# Fitting a nanobody to an Aspergillus YggU protein

A lone tyrosine sits among the charged and aliphatic side chains on one face of our target, a YggU family protein from Aspergillus. Here we mutate a nanobody directed at that face, comparing each variant with the current lead, the best design so far. Every structure and every effect on binding comes from computation, with no experiment behind it.

Target sequence: MLRLLPQSLPKSASKLTPLYTLYLSCNTKPGARRPLPANASGTITAMRDDKVDVSVSAPPKDGEANTAVRRVFAKVFNTAPSNVEVIRGEKSREKVLRIEDLVLDFGRRELSGEERIEEGLRIVKGKLREHCL

Starting nanobody: QVQLQESGGGLVQAGGSLRLSCAASRSISSMVRLNWYRQPPGMQRELVATISARGSTSYADSVKGRFTISRDRARNTVYLQMNSLKPEDTGVYYCNALELSGNTVELIDYWGQGTQVTVSS

The predicted pose of the binder on its target:
Amino acid sequence: MLRLLPQSLPKSASKLTPLYTLYLSCNTKPGARRPLPANASGTITAMRDDKVDVSVSAPPKDGEANTAVRRVFAKVFNTAPSNVEVIRGEKSREKVLRIEDLVLDFGRRELSGEERIEEGLRIVKGKLREHCL
Amino acid sequence: QVQLQESGGGLVQAGGSLRLSCAASRSISSMVRLNWYRQPPGMQRELVATISARGSTSYADSVKGRFTISRDRARNTVYLQMNSLKPEDTGVYYCNALELSGNTVELIDYWGQGTQVTVSS
């Protein structure tokens, strides 16, 4: 489950590329027993209708699992871990993350605000699928 | 369940200032957006100012440089400082808050009942 919000109101400038805030529901499995890629702290294992499944190598301690999950999505969205926060479910397998300052490339298409949200969600789902084992 | 109550509206001469307040019935720290909307006479409600969970602000072009949104988390209150007011700023001003439902990404909208701002020449 994904929610995409623009960070700013529409501007008069026709060429502005607004930043986005993404809210993402995930389900985590701390203490992964499967081999992960070298230096990986976790990976996406499935995309469900309402959640993204993530397997993490960190033990089931709250802070380490949260750090691993933040790194997974920072890699997916090519952003700093500081832009990825666990805002709900810090001590739960079911977490909600916030990704700030997300840049989305719509190409040369002129899209309304609503059309940008729809296309942005398609782009986000594509990025998640590219990183799913 | 959040109740929002606006105050601080009234009649003011053009060039004047008003500060609107929006008191929330519980903590606003969990809100993903806090907004001010306005509805001019005979027109549709329009977004005027927004403040994000991280404190980033954005404004409609018609009010930029004149209006400032802010919040006081300790008092669970959102403010709109309105300076250099114009007759075009006349309308009912509404406070709005968006919150995630539980551990989901579904949004819950909360609205106040509005406060009238009238700017005379």
């Amino acid at each position: 489950m994904l929610r995409l919000l623009p960070q700013s109101l529409p501007k008069s400038a026709s060429k502005l590329t607004p930043l986005y805030t993404l809210y993402l529901s995930c389900n985590t499995k701390p203490g992964a027993r499967r081999p992960l890629p070298a230096n990986a702290s976790g990976t996406i294992t499935a995309m469900r209708d309402d959640k993204v499944d993530v397997s993490v190598s960190a033990p089931p301690k709250d802070g380490e699992a949260n750090t691993a999950v933040r790194r997974v999505f920072a890699k997916v969205f090519n952003t700093a871990p500081s832009n990825v926060e666990v805002i709900r479910g810090e001590k739960s397998r079911e977490k909600v993350l916030r990704i700030e300052d997300l840049v989305l490339d719509f190409g040369r298409r002129e899209l309304s605000g609503e059309e940008r949200i729809e296309e942005g969600l398609r782009i986000v789902k594509g990025k998640l699928r590219e990183h799913c084992l | 369940q959040v109740q929002l109550q606006e105050s601080g509206g009234g009649l003011v001469q053009a060039g004047g200032s008003l500060r609107l307040s929006c008191a929330a019935s519980r903590s606003i720290s969990s809100m993903v957006r806090l907004n001010w909307y306005r509805q001019p006479p005979g027109m549709q409600r329009e977004l005027v100012a927004t403040i994000s969970a991280r404190g980033s602000t954005s404004y409609a072009d018609s009010v930029k440089g004149r209006f400032t949104i802010s919040r006081d988390r300790a008092r669970n209150t959102v403010y709109l400082q309105m300076n250099s007011l114009k007759p075009e700023d006349t309308g009912v001003y509404y406070c709005n808050a968006l919150e995630l439902s539980g551990n989901t990404v579904e949004l819950i909208d909360y609205w106040g009942q509005g406060t009238q701002v009238t700017v005379s020449s």

Residues are numbered sequentially along each chain, without an antibody numbering scheme. In the starting model, the binder's Val32, Leu100 and Val105 gather around that tyrosine, target Tyr23. The binder's third loop, CDR3, also meets target Arg3, while CDR2 and the framework touch target Leu9.

## CDR3 against the target's strands

Is Val105Asn expected to enhance affinity or reduce it?

Result: It is expected to enhance it, and this variant becomes the current lead. Valine rests against target Met1, Leu2, Arg3, Tyr23 and Leu24, with a backbone hydrogen bond to Arg3. With asparagine the pose shifts: the new residue hydrogen-bonds to target Arg88 and lies against Val96, while binder Leu100 moves from target Tyr23 to Ile87 and Arg88. The polar amide plausibly favors this new seating.

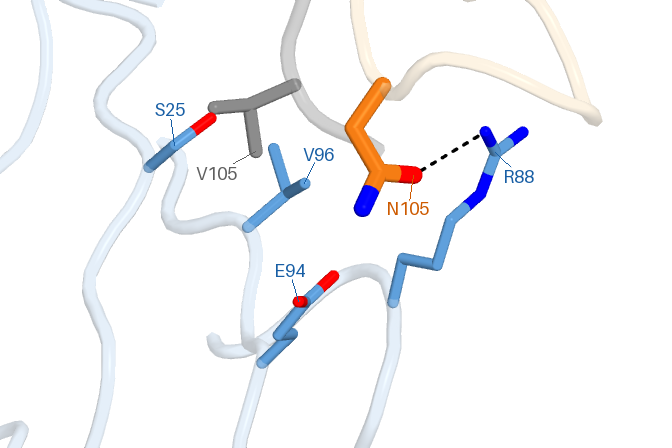
Val105Asn near target Ser25, Arg88, Glu94 and Val96, with the old binder laid onto the new pose, the old side chain gray, the new one orange and target residues blue. In every panel, a dashed line is a polar contact in that particular model; some don't hold up in repeat predictions, and the text doesn't count them.

## CDR1 and CDR2

How would binding shift if the binder took on Leu34Asn?

Result: It would probably not shift, so the lead stands. Neither side chain at this CDR1 position keeps steady contact with the target, which may be why the change in polarity matters little.

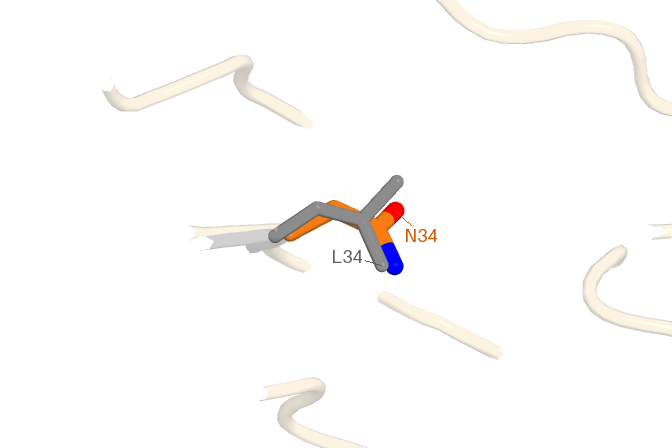
Leu34Asn, with no target residue close enough to draw.

Is Ser58Ala bad news for binding?

Result: No, good news: predicted binding rises, and the mutation joins the lead. In CDR2, serine hydrogen-bonds to the backbone of target Leu9, whereas alanine nestles against that leucine. Binder Asp61 gains a hydrogen bond to the backbone of target Lys11, though binder Leu100 leaves target Ile87. A small nonpolar group may let this target loop settle more comfortably.

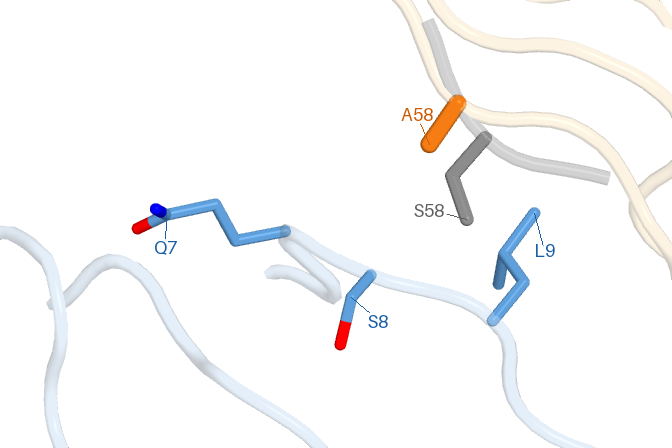
Ser58Ala beside target Gln7, Ser8 and Leu9.

How would you describe the impact of Arg54Lys on binding?

Result: Negligible, by prediction, and the lead keeps arginine. This CDR2 residue sits near the like charge of target Arg98. Lysine forms salt bridges with target Glu85 and Glu100 but remains close to Arg98. Exposed charges are already well served by water, so pairing them may add little.

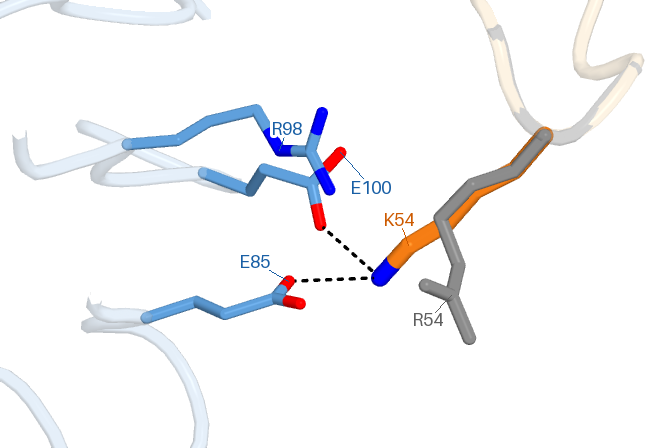
Arg54Lys among target Glu85, Arg98 and Glu100.

## Along CDR3

Should we expect Asn105Ile to raise affinity or lower it?

Result: It is expected to lower it sharply, and is dropped. In the current lead, Asn105 hydrogen-bonds to target Arg88, touches Val96 and makes a backbone hydrogen bond to Ser25. With isoleucine, the binder cannot be placed reliably. The likely problem is a branched hydrocarbon that cannot replace the amide's bond to the arginine.

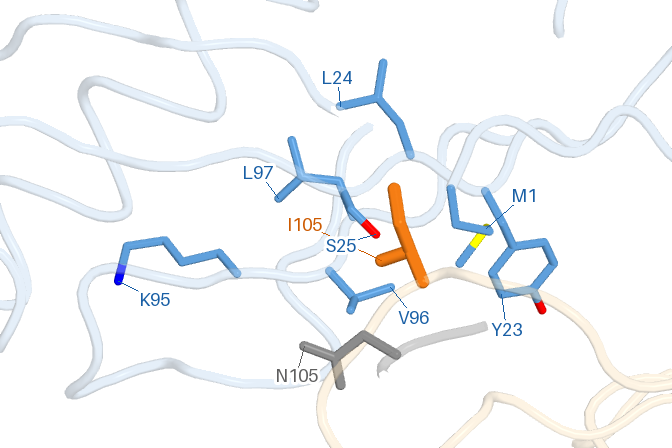
Asn105Ile laid onto the earlier design's pose, near target Tyr23, Ser25 and Val96.

What would happen to binding with Ser101Tyr?

Result: It would likely weaken greatly, so serine stays. Ser101 makes a backbone hydrogen bond to target Arg88, and the tyrosine variant has no trustworthy pose. Tyrosine has the same backbone atoms, so its bulky ring may instead disturb the shape or approach of the loop.

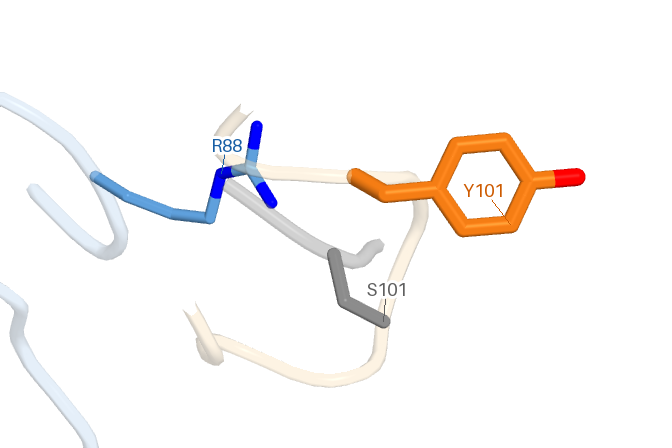
Ser101Tyr next to target Arg88.

Does Leu107Gly spell trouble for binding?

Result: Yes, predicted binding suffers badly, and the lead is unchanged. Leu107 presses against target Met1, Arg3 and Tyr23, while glycine leaves the docking uncertain. Removing the side chain takes away hydrophobic surface and loosens the backbone, and either could contribute.

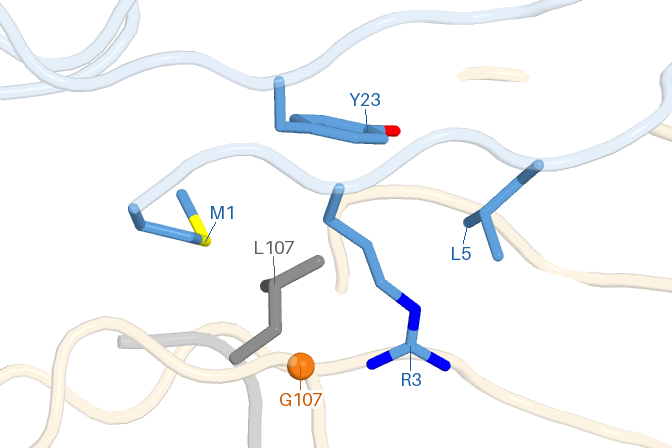
Leu107Gly with target Met1, Arg3, Leu5 and Tyr23.

What impact does Leu98Ile have on binding?

Result: Positive, the prediction says, and it is carried forward. Both isomers lean on target Leu5, and elsewhere binder Asn105 loses its backbone hydrogen bond to target Ser25. These contacts do not explain the gain.

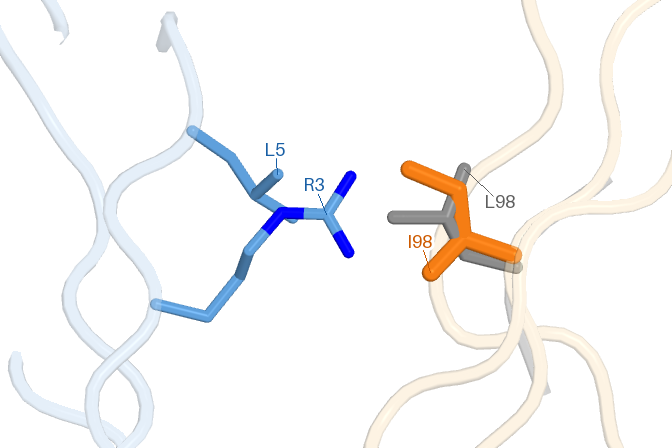
Leu98Ile near target Arg3 and Leu5.

Is Asn105Val expected to be affinity-enhancing or affinity-reducing?

Result: It is expected to be strongly reducing, so asparagine remains. Asn105 bonds to target Arg88 and touches Val96, and restoring the original valine yields no dependable pose. Valine does dock in the starting design, so its effect may depend on the mutations added since. In both backgrounds, the predictions prefer the amide.

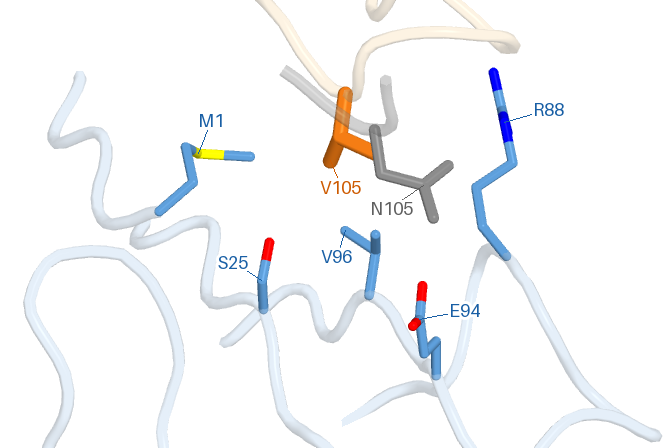
Asn105Val with target Ser25, Arg88, Glu94 and Val96.

## Facing the target's N-terminal stretch

How would binding respond to Arg33Asn?

Result: It would likely weaken, and the variant is set aside. In CDR1, Arg33 lies against target Leu5 and hydrogen-bonds to Thr21 and the backbone of Pro6. Asparagine keeps only the Leu5 contact, presumably being too short for the rest. Binder Asp61 also loses its bond to target Lys11, although binder Arg54 gains contact with target Glu100.

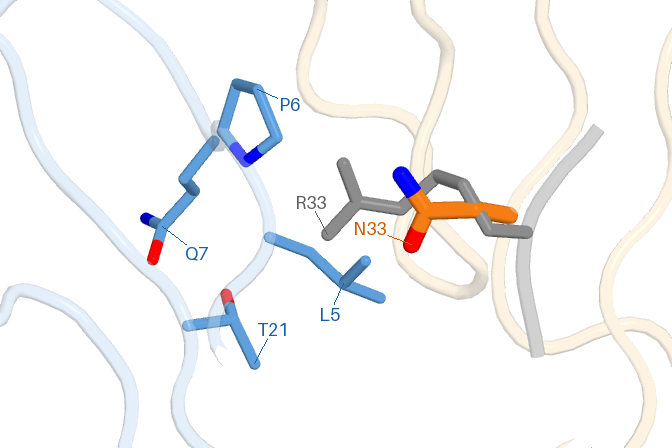
Arg33Asn beside target Leu5, Pro6, Gln7 and Thr21.

Is Asp109Gly bad news for binding?

Result: Yes, modelled binding falls steeply, so aspartate stays. This CDR3 residue forms a salt bridge with target Arg3, whereas glycine makes no lasting contact. The losses spread: binder Arg54, Asp61 and Leu100 give up their links to target Glu85, Lys11 and Val96, respectively. This suggests that the charge pair helps position the whole nanobody.

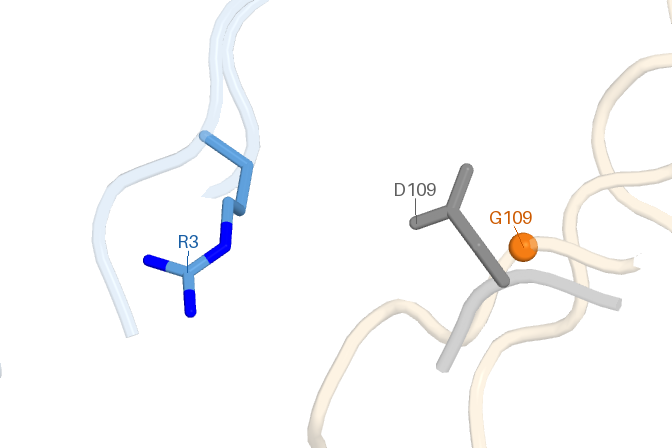
Asp109Gly opposite target Arg3.

How would you rate the effect of Leu107Met on binding?

Result: Most likely negligible, and the lead keeps leucine. Methionine covers the same target residues, Met1, Arg3 and Tyr23, as suits a flexible hydrophobic chain of similar size. Binder Ile98 picks up target Arg3, while binder Arg33, Arg54 and Leu100 lose their links to target Thr21, Glu85 and Val96, with little apparent net cost.

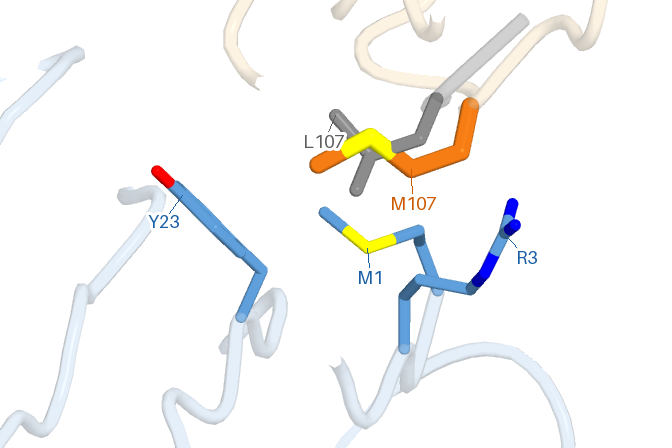
Leu107Met against target Met1, Arg3 and Tyr23.

Is Leu107Val expected to enhance affinity or reduce it?

Result: A large reduction is expected, and the variant is dropped. Valine holds on to target Met1 but loses Arg3 and Tyr23. The pose shifts, breaking polar links from binder Arg33, Arg54 and Asp61 to target Thr21, Glu85 and Lys11. This position seems to need reach as well as hydrophobicity.

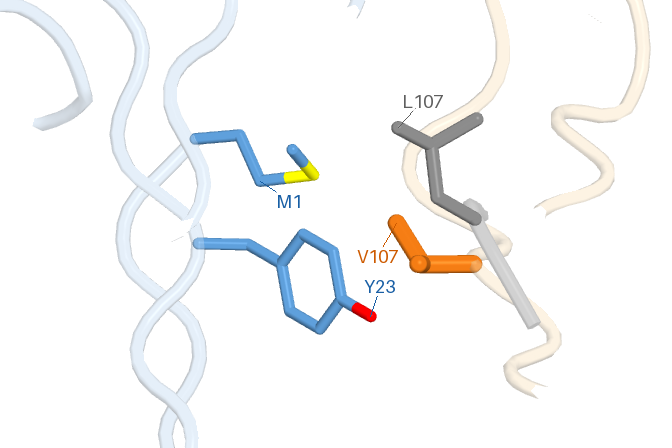
Leu107Val near target Met1 and Tyr23, with the old binder laid onto the new pose.

How would binding shift with Glu106Asp?

Result: It would probably hold steady, leaving the lead as it is. This CDR3 glutamate rests on target Met1, near the like charge of target Asp50. The shorter aspartate avoids that neighbor but only grazes Met1, and binder Asn105 regains its backbone bond to target Ser25. These small changes may cancel out.

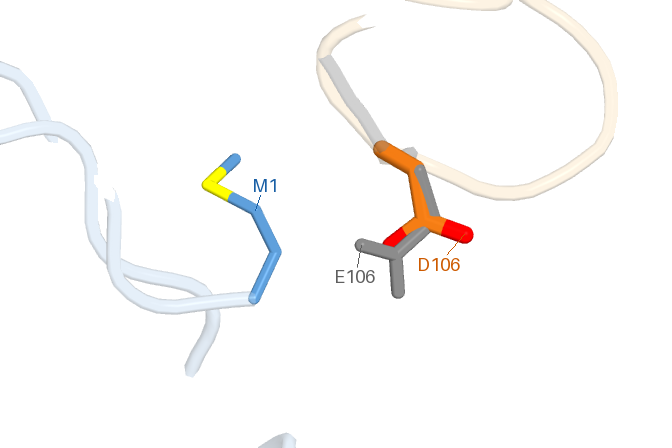
Glu106Asp beside target Met1.

## Across the binding loops

Does Gly102Leu hurt binding?

Result: No, it is predicted to be neutral, and is not adopted. Glycine at this CDR3 position just brushes target Arg88, while leucine settles against it. The added contact may be too peripheral to help, or may be offset by the loss of glycine's flexibility.

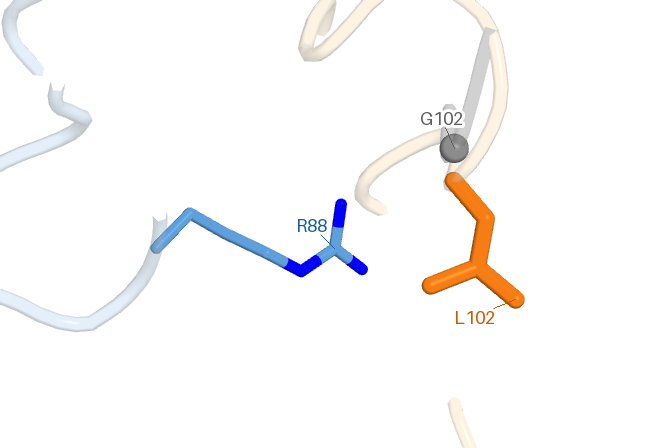
Gly102Leu next to target Arg88.

How would you describe the impact of Ala58Met on binding?

Result: Negative, most likely, so alanine stays. In the current lead, Ala58 only skims target Gln7, Ser8 and Leu9. Methionine makes fuller contact with target Pro6, Gln7 and Ser8, but binder Asp61 loses its bond to target Lys11 and binder Leu100 leaves target Val96. Bulk here may prop the partners apart elsewhere.

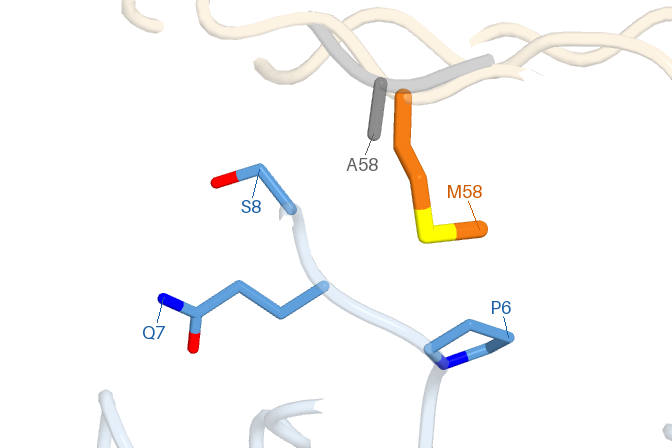
Ala58Met alongside target Pro6, Gln7 and Ser8.

Should Leu107Tyr raise affinity or lower it?

Result: It is expected to lower it severely, and leucine is retained. Leucine's fit against target Met1, Arg3 and Tyr23 gives way to a complex with no reliable arrangement. A rigid aromatic ring is probably too large for a space that accepts leucine and methionine.

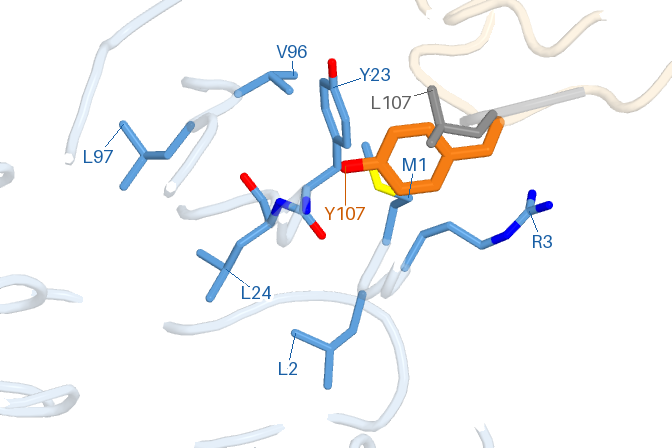
Leu107Tyr laid onto the earlier design's pose, near target Met1, Arg3, Tyr23 and Val96.

How would binding change if the binder took on Arg33Tyr?

Result: It would likely weaken a great deal, and the lead keeps arginine. Tyrosine preserves the contact with target Leu5 and the hydrogen bond to Thr21, but misses the backbone of Pro6. Asparagine misses it too, which hints that this bond matters, though the contacts do not explain why tyrosine fares worse.

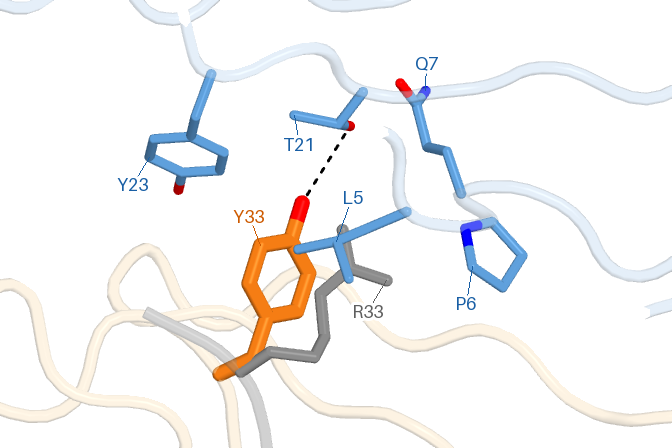
Arg33Tyr with target Leu5, Pro6, Thr21 and Tyr23.

## The whole interface

The best design overall is Ser58Ala/Leu98Ile/Val105Asn. It is predicted to bind far better than the starting nanobody, and its interface is modelled with confidence.

Final nanobody: QVQLQESGGGLVQAGGSLRLSCAASRSISSMVRLNWYRQPPGMQRELVATISARGSTAYADSVKGRFTISRDRARNTVYLQMNSLKPEDTGVYYCNAIELSGNTNELIDYWGQGTQVTVSS

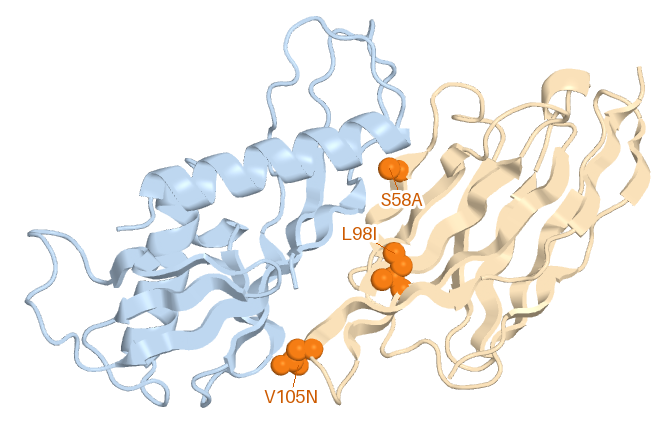
The final complex, with the target pale blue, the binder pale orange and the Ser58Ala/Leu98Ile/Val105Asn side chains as orange spheres.

What does this target want from a binder? The predictions favor a CDR3 that engages both target Arg88 and target Arg3. On the Arg88 side, that means a hydrogen-bonding asparagine at binder position 105 and a small serine at 101, with Leu100 lying alongside. On the Arg3 side, it means aspartate at binder position 109 for the salt bridge, and leucine or methionine at 107 to span target Met1, Arg3 and Tyr23.

Around target Leu5, the predictions prefer isoleucine to leucine at binder position 98, and favor a long, hydrogen-bond-donating arginine at 33. Beside the target's Leu9 loop, a small nonpolar alanine does best at binder position 58. Binder positions 34, 54, 102 and 106 each tolerate the one alternative tried.

The changes to avoid in the binder, by these predictions, are valine or isoleucine at 105, bulk at 58 or 101, a short or aromatic residue at 33 or 107, and removal of the acidic side chain at 109.